# Reading the interface of a minibinder for cytochrome b-c1 complex subunit 6

The surface this binder covers is mostly helical, with exposed aromatic and aliphatic side chains, several charges and a short loop. It belongs to cytochrome b-c1 complex subunit 6 from rosids, part of a mitochondrial respiratory complex.

Target sequence: MADEEPVDQKRYLEEACKPKCVKPLLEYQACVKRIQGDESGHKHCTGQYFDYWSCIDKCVAPKLFTKLK

Starting binder, 93 residues: DLPYEFPDIIGKKDPNFEERARKIYKRLAKELDDDDDDDEDKLAAILFLTRIAKIKDFKDYKEVRDVLKSKLKSAKKDGSIKKYLKTALEQVQ

Co-folded model of the target and the binder:
């Protein structure tokens, strides 16, 4: 069985949480696709990226917290 | 799958990236100062602060690291939050 290092536990839980955050993932992916065709160079997906990882972290935190106890 | 490194995901240069990231980590730092917040919400904030501090091109990563250090000093002996703050600081050195 793998070590119970908090970083390894976090990475495992992040994978388990991905199905719960599909909506912000799709919004991020749509944004990336839009800016691939953009010639201006000023468009970005910063908000969508933060939204996705915020969703992941909010899902991971309660699960990780129980494993840290 | 999304990369875990912020700059590669943006694709294009965000001229306001540092301002946007700064607003977010300052908001998260405020959440960590509220002793009435749930420990799970505090952990979520720590996880996100750690991601911001690891952003390759983020000039304020030292400020985010300093936020985590400050919260470690003020952390109560709740075990879980203090334990993960130590782990987060190791990741962002």
């Amino acid at each position: 069985m793998a070590d119970e290092e908090p970083v390894d536990q976090k990475r495992y839980l992040e994978e388990a949480c991905k199905p719960k955050c599909v909506k912000p993932l799709l919004e991020y992916q749509a944004c990336v696709k839009r800016i691939q065709g953009d010639e201006s160079g000023h468009k970005h997906c910063t908000g969508q990226y933060f939204d996705y990882w915020s969703c992941i972290d909010k899902c991971v935190a309660p699960k990780l917290f129980t494993k840290l106890k | 799958d999304l990369p875990y490194e912020f700059p590669d995901i943006i694709g294009k240069k965000d001229p306001n990236f540092e301002e946007r990231a700064r607003k977010i980590y300052k908001r998260l730092a405020k959440e960590l100062d509220d002793d009435d917040d749930d420990d799970e919400d505090k952990l979520a904030a720590i996880l996100f602060l750690t991601r911001i501090a690891k952003i390759k091109d983020f000039k304020d990563y030292k400020e985010v690291r300093d936020v985590l250090k400050s919260k470690l000093k003020s952390a109560k002996k709740d075990g879980s939050i203090k334990k993960y703050l130590k782990t987060a600081l190791e990741q962002v050195q």

All structures and binding effects here are computed, and none has been measured. Every mutation is in the binder, and each mutant is compared with the template, the best design up to that point.

## I9A and I10V

Binder Ile9 meets target Tyr28 through packing and a backbone hydrogen bond, while Ile10 grazes target Tyr28, Cys45 and Thr46. Does the binder do worse after I9A and I10V?

Prediction: No, it binds about the same, and the template stays. Ala9 loses steady contact while Val10 settles against target Cys45, suggesting that neither isoleucine is essential.

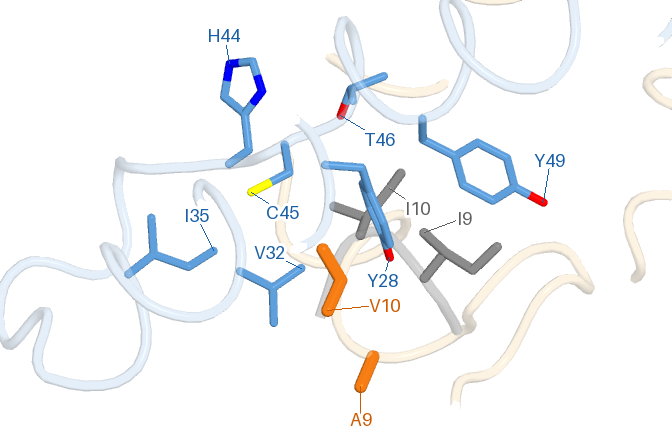
I9A and I10V near target Tyr28, Cys45 and Thr46, with old side chains in gray, new ones in orange and target residues in blue. Dashes in these pictures mark polar contacts in a single prediction; the text follows the consensus of the predictions, so the two can differ.

## Y4N, F6Y and V67I

Binder Phe6 rests on target Tyr49; Tyr4 and Val67 have no steady target contact. Do Y4N, F6Y and V67I damage the interface?

Prediction: No, binding likely benefits, and this mutant becomes the template. Tyr6 reaches target Tyr28 as well as Tyr49, and binder Ala21 meets target Phe50. Asn4 and Ile67 make no steady contact. Broader aromatic packing may explain the gain, though no mutation is isolated.

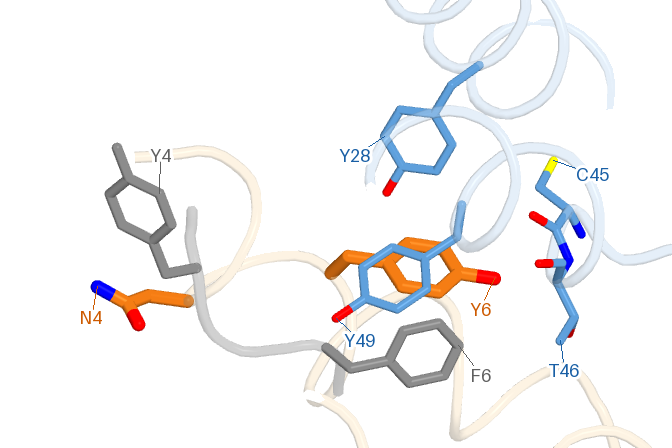
F6Y and Y4N with target Tyr28 and Tyr49, the old binder overlaid on the new pose.

## L43I and L47A

Binder Leu43 lies against target Ala61, Leu64 and Phe65, and Leu47 against target Lys10, Asp57, Val60 and Ala61. Are L43I and L47A affinity-enhancing or affinity-reducing?

Prediction: Strongly reducing, with no reliable placement of the binder. Reshaping one leucine and truncating the other probably removes central hydrophobic packing.

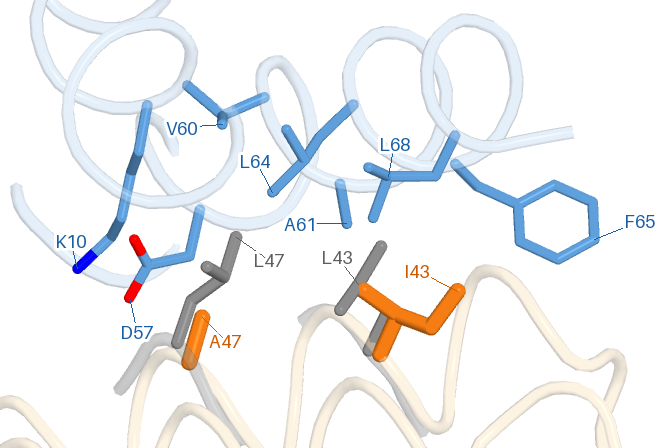
L43I and L47A beside target Val60, Ala61, Leu64 and Phe65.

## L2V and L43F

Binder Leu2 touches target Leu25, Tyr28 and Tyr52, and Leu43 covers target Ala61, Leu64 and Phe65. Is it true that L2V and L43F would impair recognition?

Prediction: True, recognition suffers. Val2 contacts target Tyr28, Tyr49, Tyr52 and Trp53, but Phe43 keeps only Phe65, which binder Asp39, Glu40 and Ser80 no longer reach. The ring may fit this site less well than leucine.

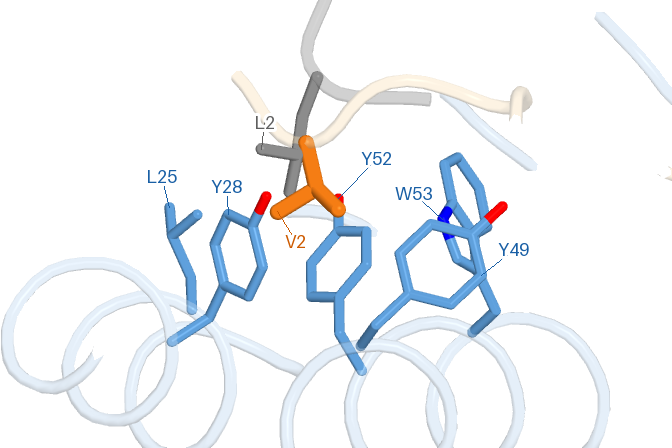
L2V among target Leu25, Tyr28, Tyr49, Tyr52 and Trp53.

## A44K and T87I

Binder Ala44 touches target Lys58, and Thr87 touches target Pro6. Would A44K and T87I help or hurt the interaction?

Prediction: They hurt. Lys44 contacts target Asp57 and Lys58, Ile87 keeps Pro6, and binder Ala21 leaves target Phe50. Neighboring positive charges or extra bulk at 87 could be responsible.

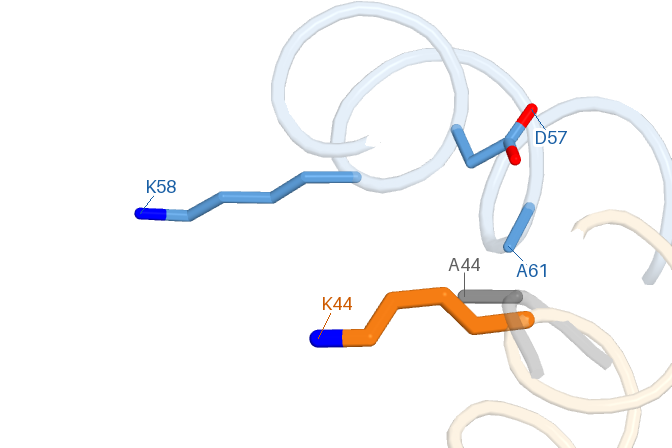
A44K beside target Asp57 and Lys58.

## D14Q and T87F

Binder Asp14 rests against target His44 and hydrogen-bonds to Thr46, while binder Thr87 meets target Pro6. Do D14Q and T87F tighten or loosen the modelled complex?

Prediction: They loosen it greatly. The binder shifts, and Gln14 only brushes target Lys43 and His44. Phe87 spreads across target Pro6, Lys10, Leu64, Phe65 and Leu68, while binder Tyr84 loses Pro6. The new ring may displace better-fitting contacts.

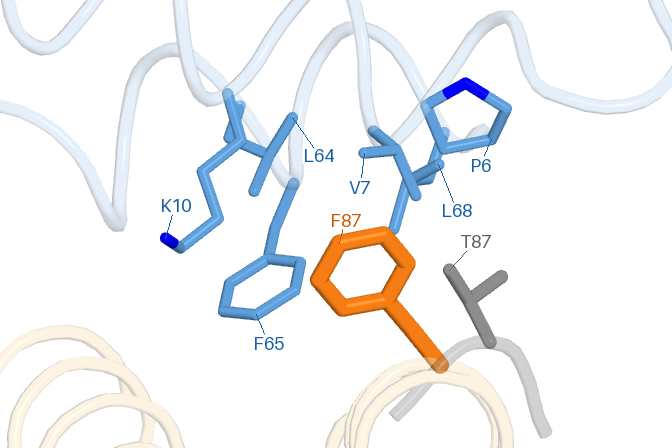
T87F with target Pro6, Lys10, Leu64, Phe65 and Leu68.

## P15Q and R20F

Binder Pro15 has no steady partner, whereas Arg20 hydrogen-bonds to target His44 and leans on His44 and Thr46. Is binding weaker after P15Q and R20F?

Prediction: Yes, far weaker, and no dependable pose emerges. Phenylalanine cannot supply arginine's hydrogen bond, and losing proline may also relax the binder's loop.

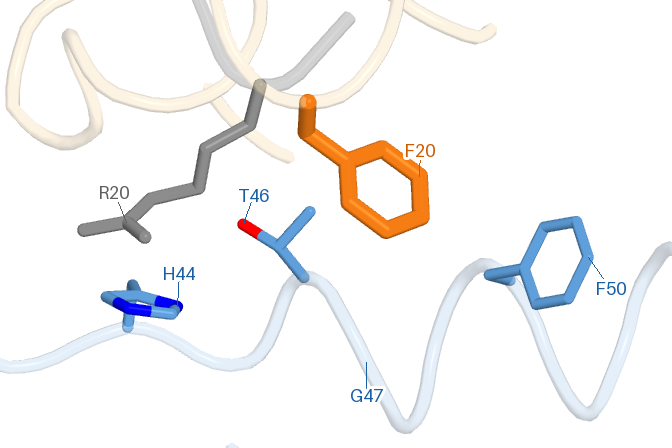
R20F near target His44, Thr46 and Phe50.

## D14Q, R20S and Q91W

Binder Asp14 and Arg20 both engage target His44 and Thr46, and Gln91 touches target Val7. Do D14Q, R20S and Q91W harm the interface?

Prediction: Yes, binding likely suffers. Gln14 preserves aspartate's contacts this time, but Ser20 keeps only target Thr46. The pose shifts, with Trp91 on target Leu64, Phe65 and Leu68, and binder Leu43 off Leu64. Both the lost His44 hydrogen bond and the added bulk are plausible causes.

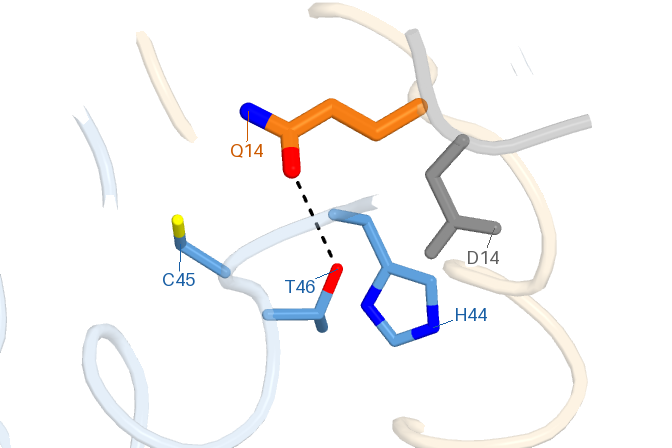
D14Q beside target His44, Cys45 and Thr46.

## S80A and T87A

Binder Ser80 sits against target Phe65 and Leu68, and Thr87 against target Pro6. Should S80A and T87A raise or lower affinity?

Prediction: They are expected to raise it, and both enter the template. The alanines keep those partners, Ala80 adds target Lys69, and binder Tyr84 gains target Val7 and Lys10. Small, helix-favoring side chains may let this helix seat more closely, consistent with the poorer mutants carrying larger residues at 87.

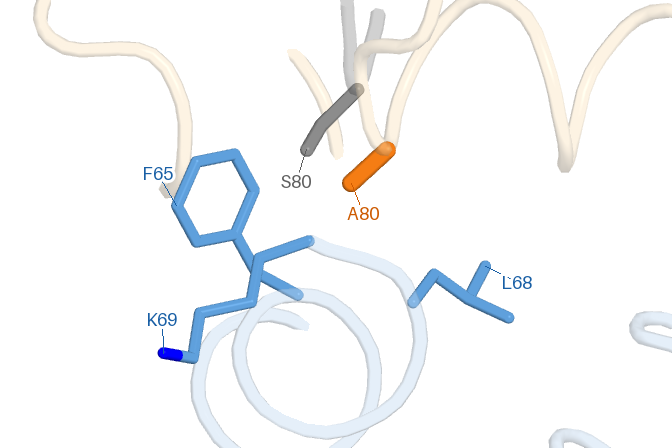
S80A with target Phe65, Leu68 and Lys69.

## P3G and Y6M

In this template, binder Pro3 skims target Tyr49 and Tyr6 rests against it. P3G and Y6M would impair recognition: true?

Prediction: Not true; recognition stays about level, and the template is retained. Gly3 grazes target Trp53 and Met6 moves to target Tyr28, perhaps trading one modest hydrophobic contact for another.

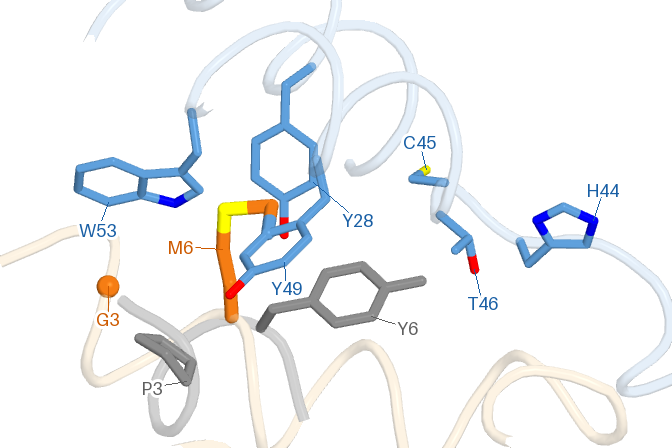
P3G and Y6M near target Tyr28, Tyr49 and Trp53.

## I24V and L47I

Binder Ile24 touches target Phe50, and Leu47 touches target Lys10, Asp57, Val60 and Ala61. Would I24V and L47I help or hurt?

Prediction: They help, and both carry forward. Val24 keeps Phe50, and Ile47 keeps its partners except Val60. Binder Phe48 loses target Ser54 and Asp57, but binder Pro3 gains target Tyr28 and Trp53, and Tyr6 hydrogen-bonds to the backbone of target Cys45. These conservative swaps may help by reseating the binder's first helix.

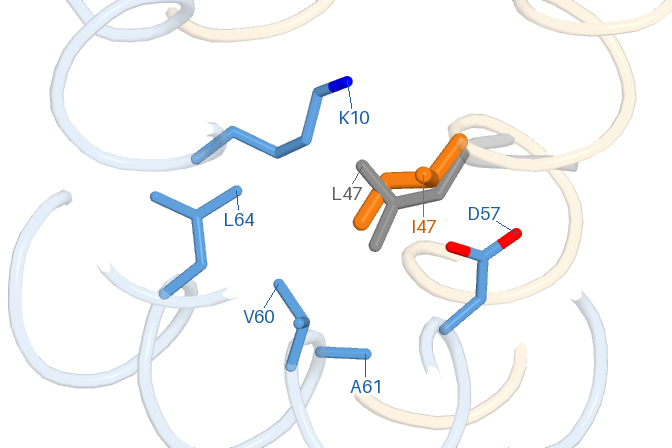
L47I among target Lys10, Asp57, Val60 and Ala61.

## L2E and F48W

Binder Leu2 now only brushes target Tyr28, while Phe48 lies against target Phe50 and Trp53. Do L2E and F48W tighten or loosen the computed complex?

Prediction: They loosen it substantially. Trp48 keeps both partners, but Glu2 grazes target Arg11, binder Pro3 leaves target Leu25, Tyr28 and Tyr52, and binder Glu5 nears the like-charged target Glu14. Added charge or the larger ring may dislodge the binder's N-terminus.

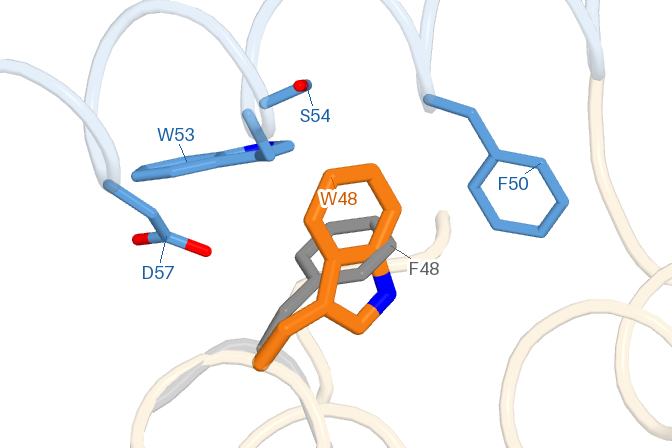
F48W beside target Phe50 and Trp53.

## Y6M, I10V and E18N

Binder Tyr6 now nestles among target Tyr28, Cys45, Thr46 and Tyr49, hydrogen-bonding to Cys45 and Thr46. Binder Ile10 and Glu18 lack steady contacts. Is binding poorer after Y6M, I10V and E18N?

Prediction: Yes, it is poorer. Met6 touches target Tyr49 and Phe50, with a backbone hydrogen bond to Tyr49, while Val10 and Asn18 stay unengaged. Methionine lacks tyrosine's hydroxyl, which may matter now because Tyr6 makes hydrogen bonds that were absent when Y6M was tolerated.

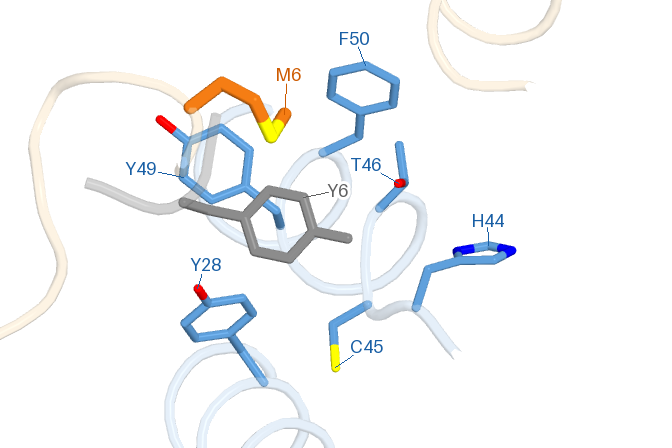
Y6M with target Tyr28, Cys45, Thr46, Tyr49 and Phe50.

## L2P and Y6M

Binder Leu2 skims target Tyr28, and Tyr6 bridges that ring, Tyr49 and the Cys45–Thr46 segment. Do L2P and Y6M damage the interface?

Prediction: Yes, binding likely weakens. Pro2 just reaches target Trp53, Met6 has no steady contact, and binder Pro3 loses target Leu25, Tyr52 and Trp53. This again suggests that Tyr6 anchors the region, although L2P may contribute.

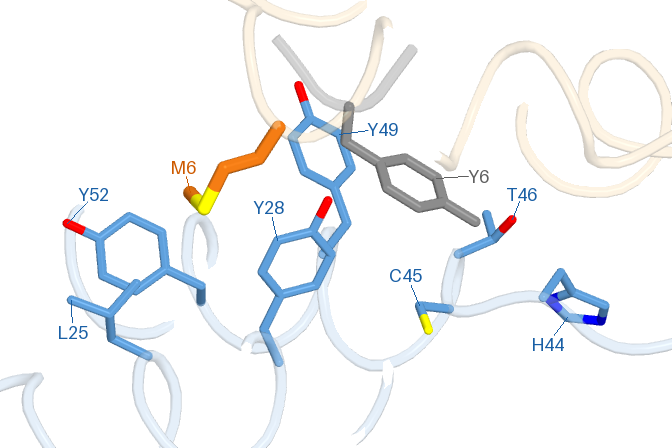
Y6M near target Tyr28, Cys45, Thr46 and Tyr49.

## E5P, G79P and E90K

Binder Glu5, Gly79 and Glu90 have no steady target contacts. Are E5P, G79P and E90K expected to enhance or reduce affinity?

Prediction: They reduce it. Only Pro5 finds partners, target Lys18 and Tyr52, while binder Pro3 and Asn4 both leave target Trp53. Proline's restricted backbone may distort the first helix or the loop at 79.

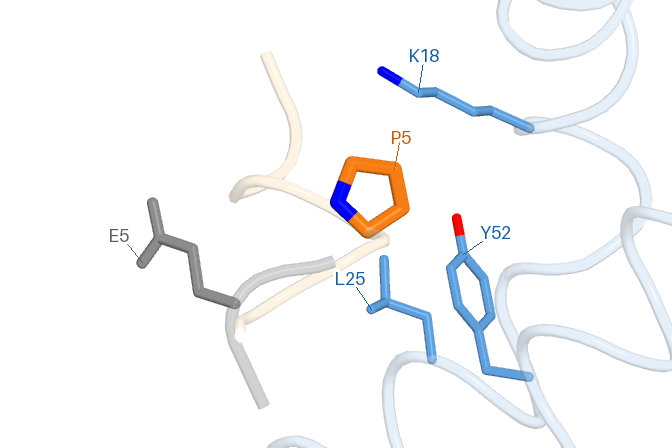
E5P near target Lys18, Leu25 and Tyr52, the old binder overlaid on the new pose.

## L2M and R51V

Binder Leu2 lightly touches target Tyr28. Binder Arg51 forms salt bridges with target Glu14 and Asp57 and lies against Trp53, close to the like-charged Lys10. Is it true that L2M and R51V would impair recognition?

Prediction: True, and severely. Met2 reaches target Leu25, Tyr28 and Gln29, but Val51 keeps only Trp53. The missing salt bridges probably outweigh any new packing.

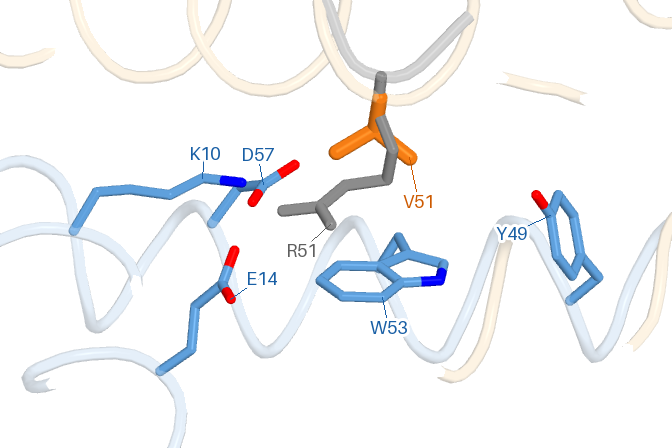
R51V with target Lys10, Glu14, Trp53 and Asp57.

## D14T and I55W

Binder Asp14 touches target His44 and hydrogen-bonds to Thr46; binder Ile55 has no steady partner. Would D14T and I55W help or hurt the interaction?

Prediction: They hurt. Thr14 loses steady contact, Trp55 merely grazes target Tyr49, and binder Tyr6 leaves target Cys45. Threonine may hold the target's loop less well than aspartate does.

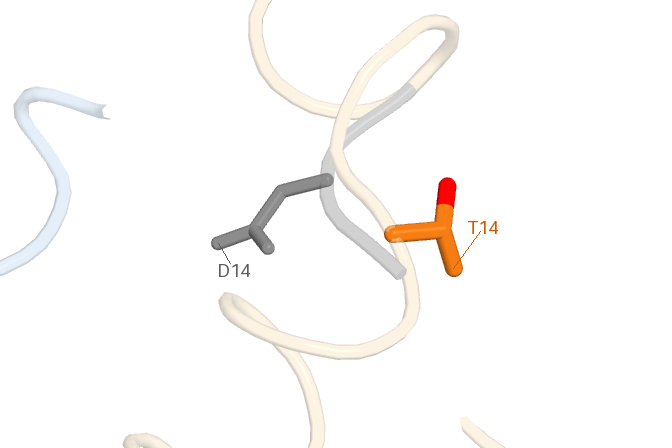
D14T with the old binder overlaid on the new pose and no target residue near enough to draw.

## The final design

The best design carries Y4N, F6Y, I24V, L47I, V67I, S80A and T87A. It is predicted to bind far better than the starting binder, with a confidently modelled interface.

Final sequence: DLPNEYPDIIGKKDPNFEERARKVYKRLAKELDDDDDDDEDKLAAIIFLTRIAKIKDFKDYKEVRDILKSKLKSAKKDGAIKKYLKAALEQVQ

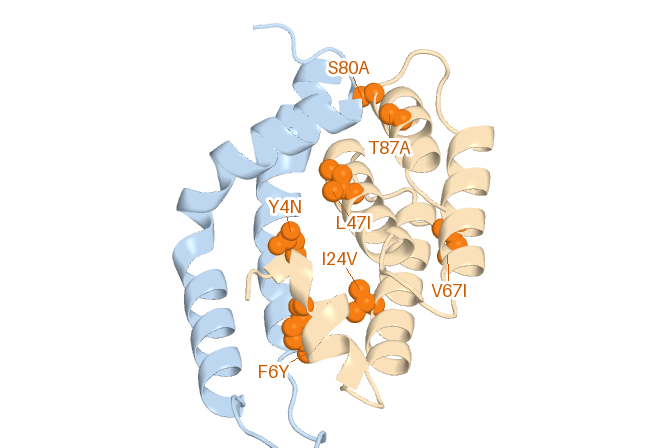
The final complex, with the target pale blue, the binder pale orange and side chains that differ from the start as orange spheres.

## What this target wants

Because mutations came in groups, preferences at single positions remain inferences. The predictions favor a hydrophobic center: binder Leu43 against target Ala61, Leu64 and Phe65, isoleucine or leucine at 47, and Phe48 and Val24 against target Phe50. Polar anchors flank it, with binder Arg51 pairing with target Glu14 and Asp57, and binder Asp14 and Arg20 holding target His44 and Thr46.

At one end, they favor binder Pro3 on the target's aromatic patch and a tyrosine at 6 that both packs and hydrogen-bonds. At the other, they favor alanines at 80 and 87, with binder Tyr84 spanning target Pro6, Val7, Lys10, Leu64 and Leu68.

The predictions argue against removing the polar anchors, truncating position 47, adding large rings at 43, 48, 87 or 91, and introducing charge or proline near the binder's N-terminus. Extra contacts at a mutated position often come at the expense of the fit elsewhere.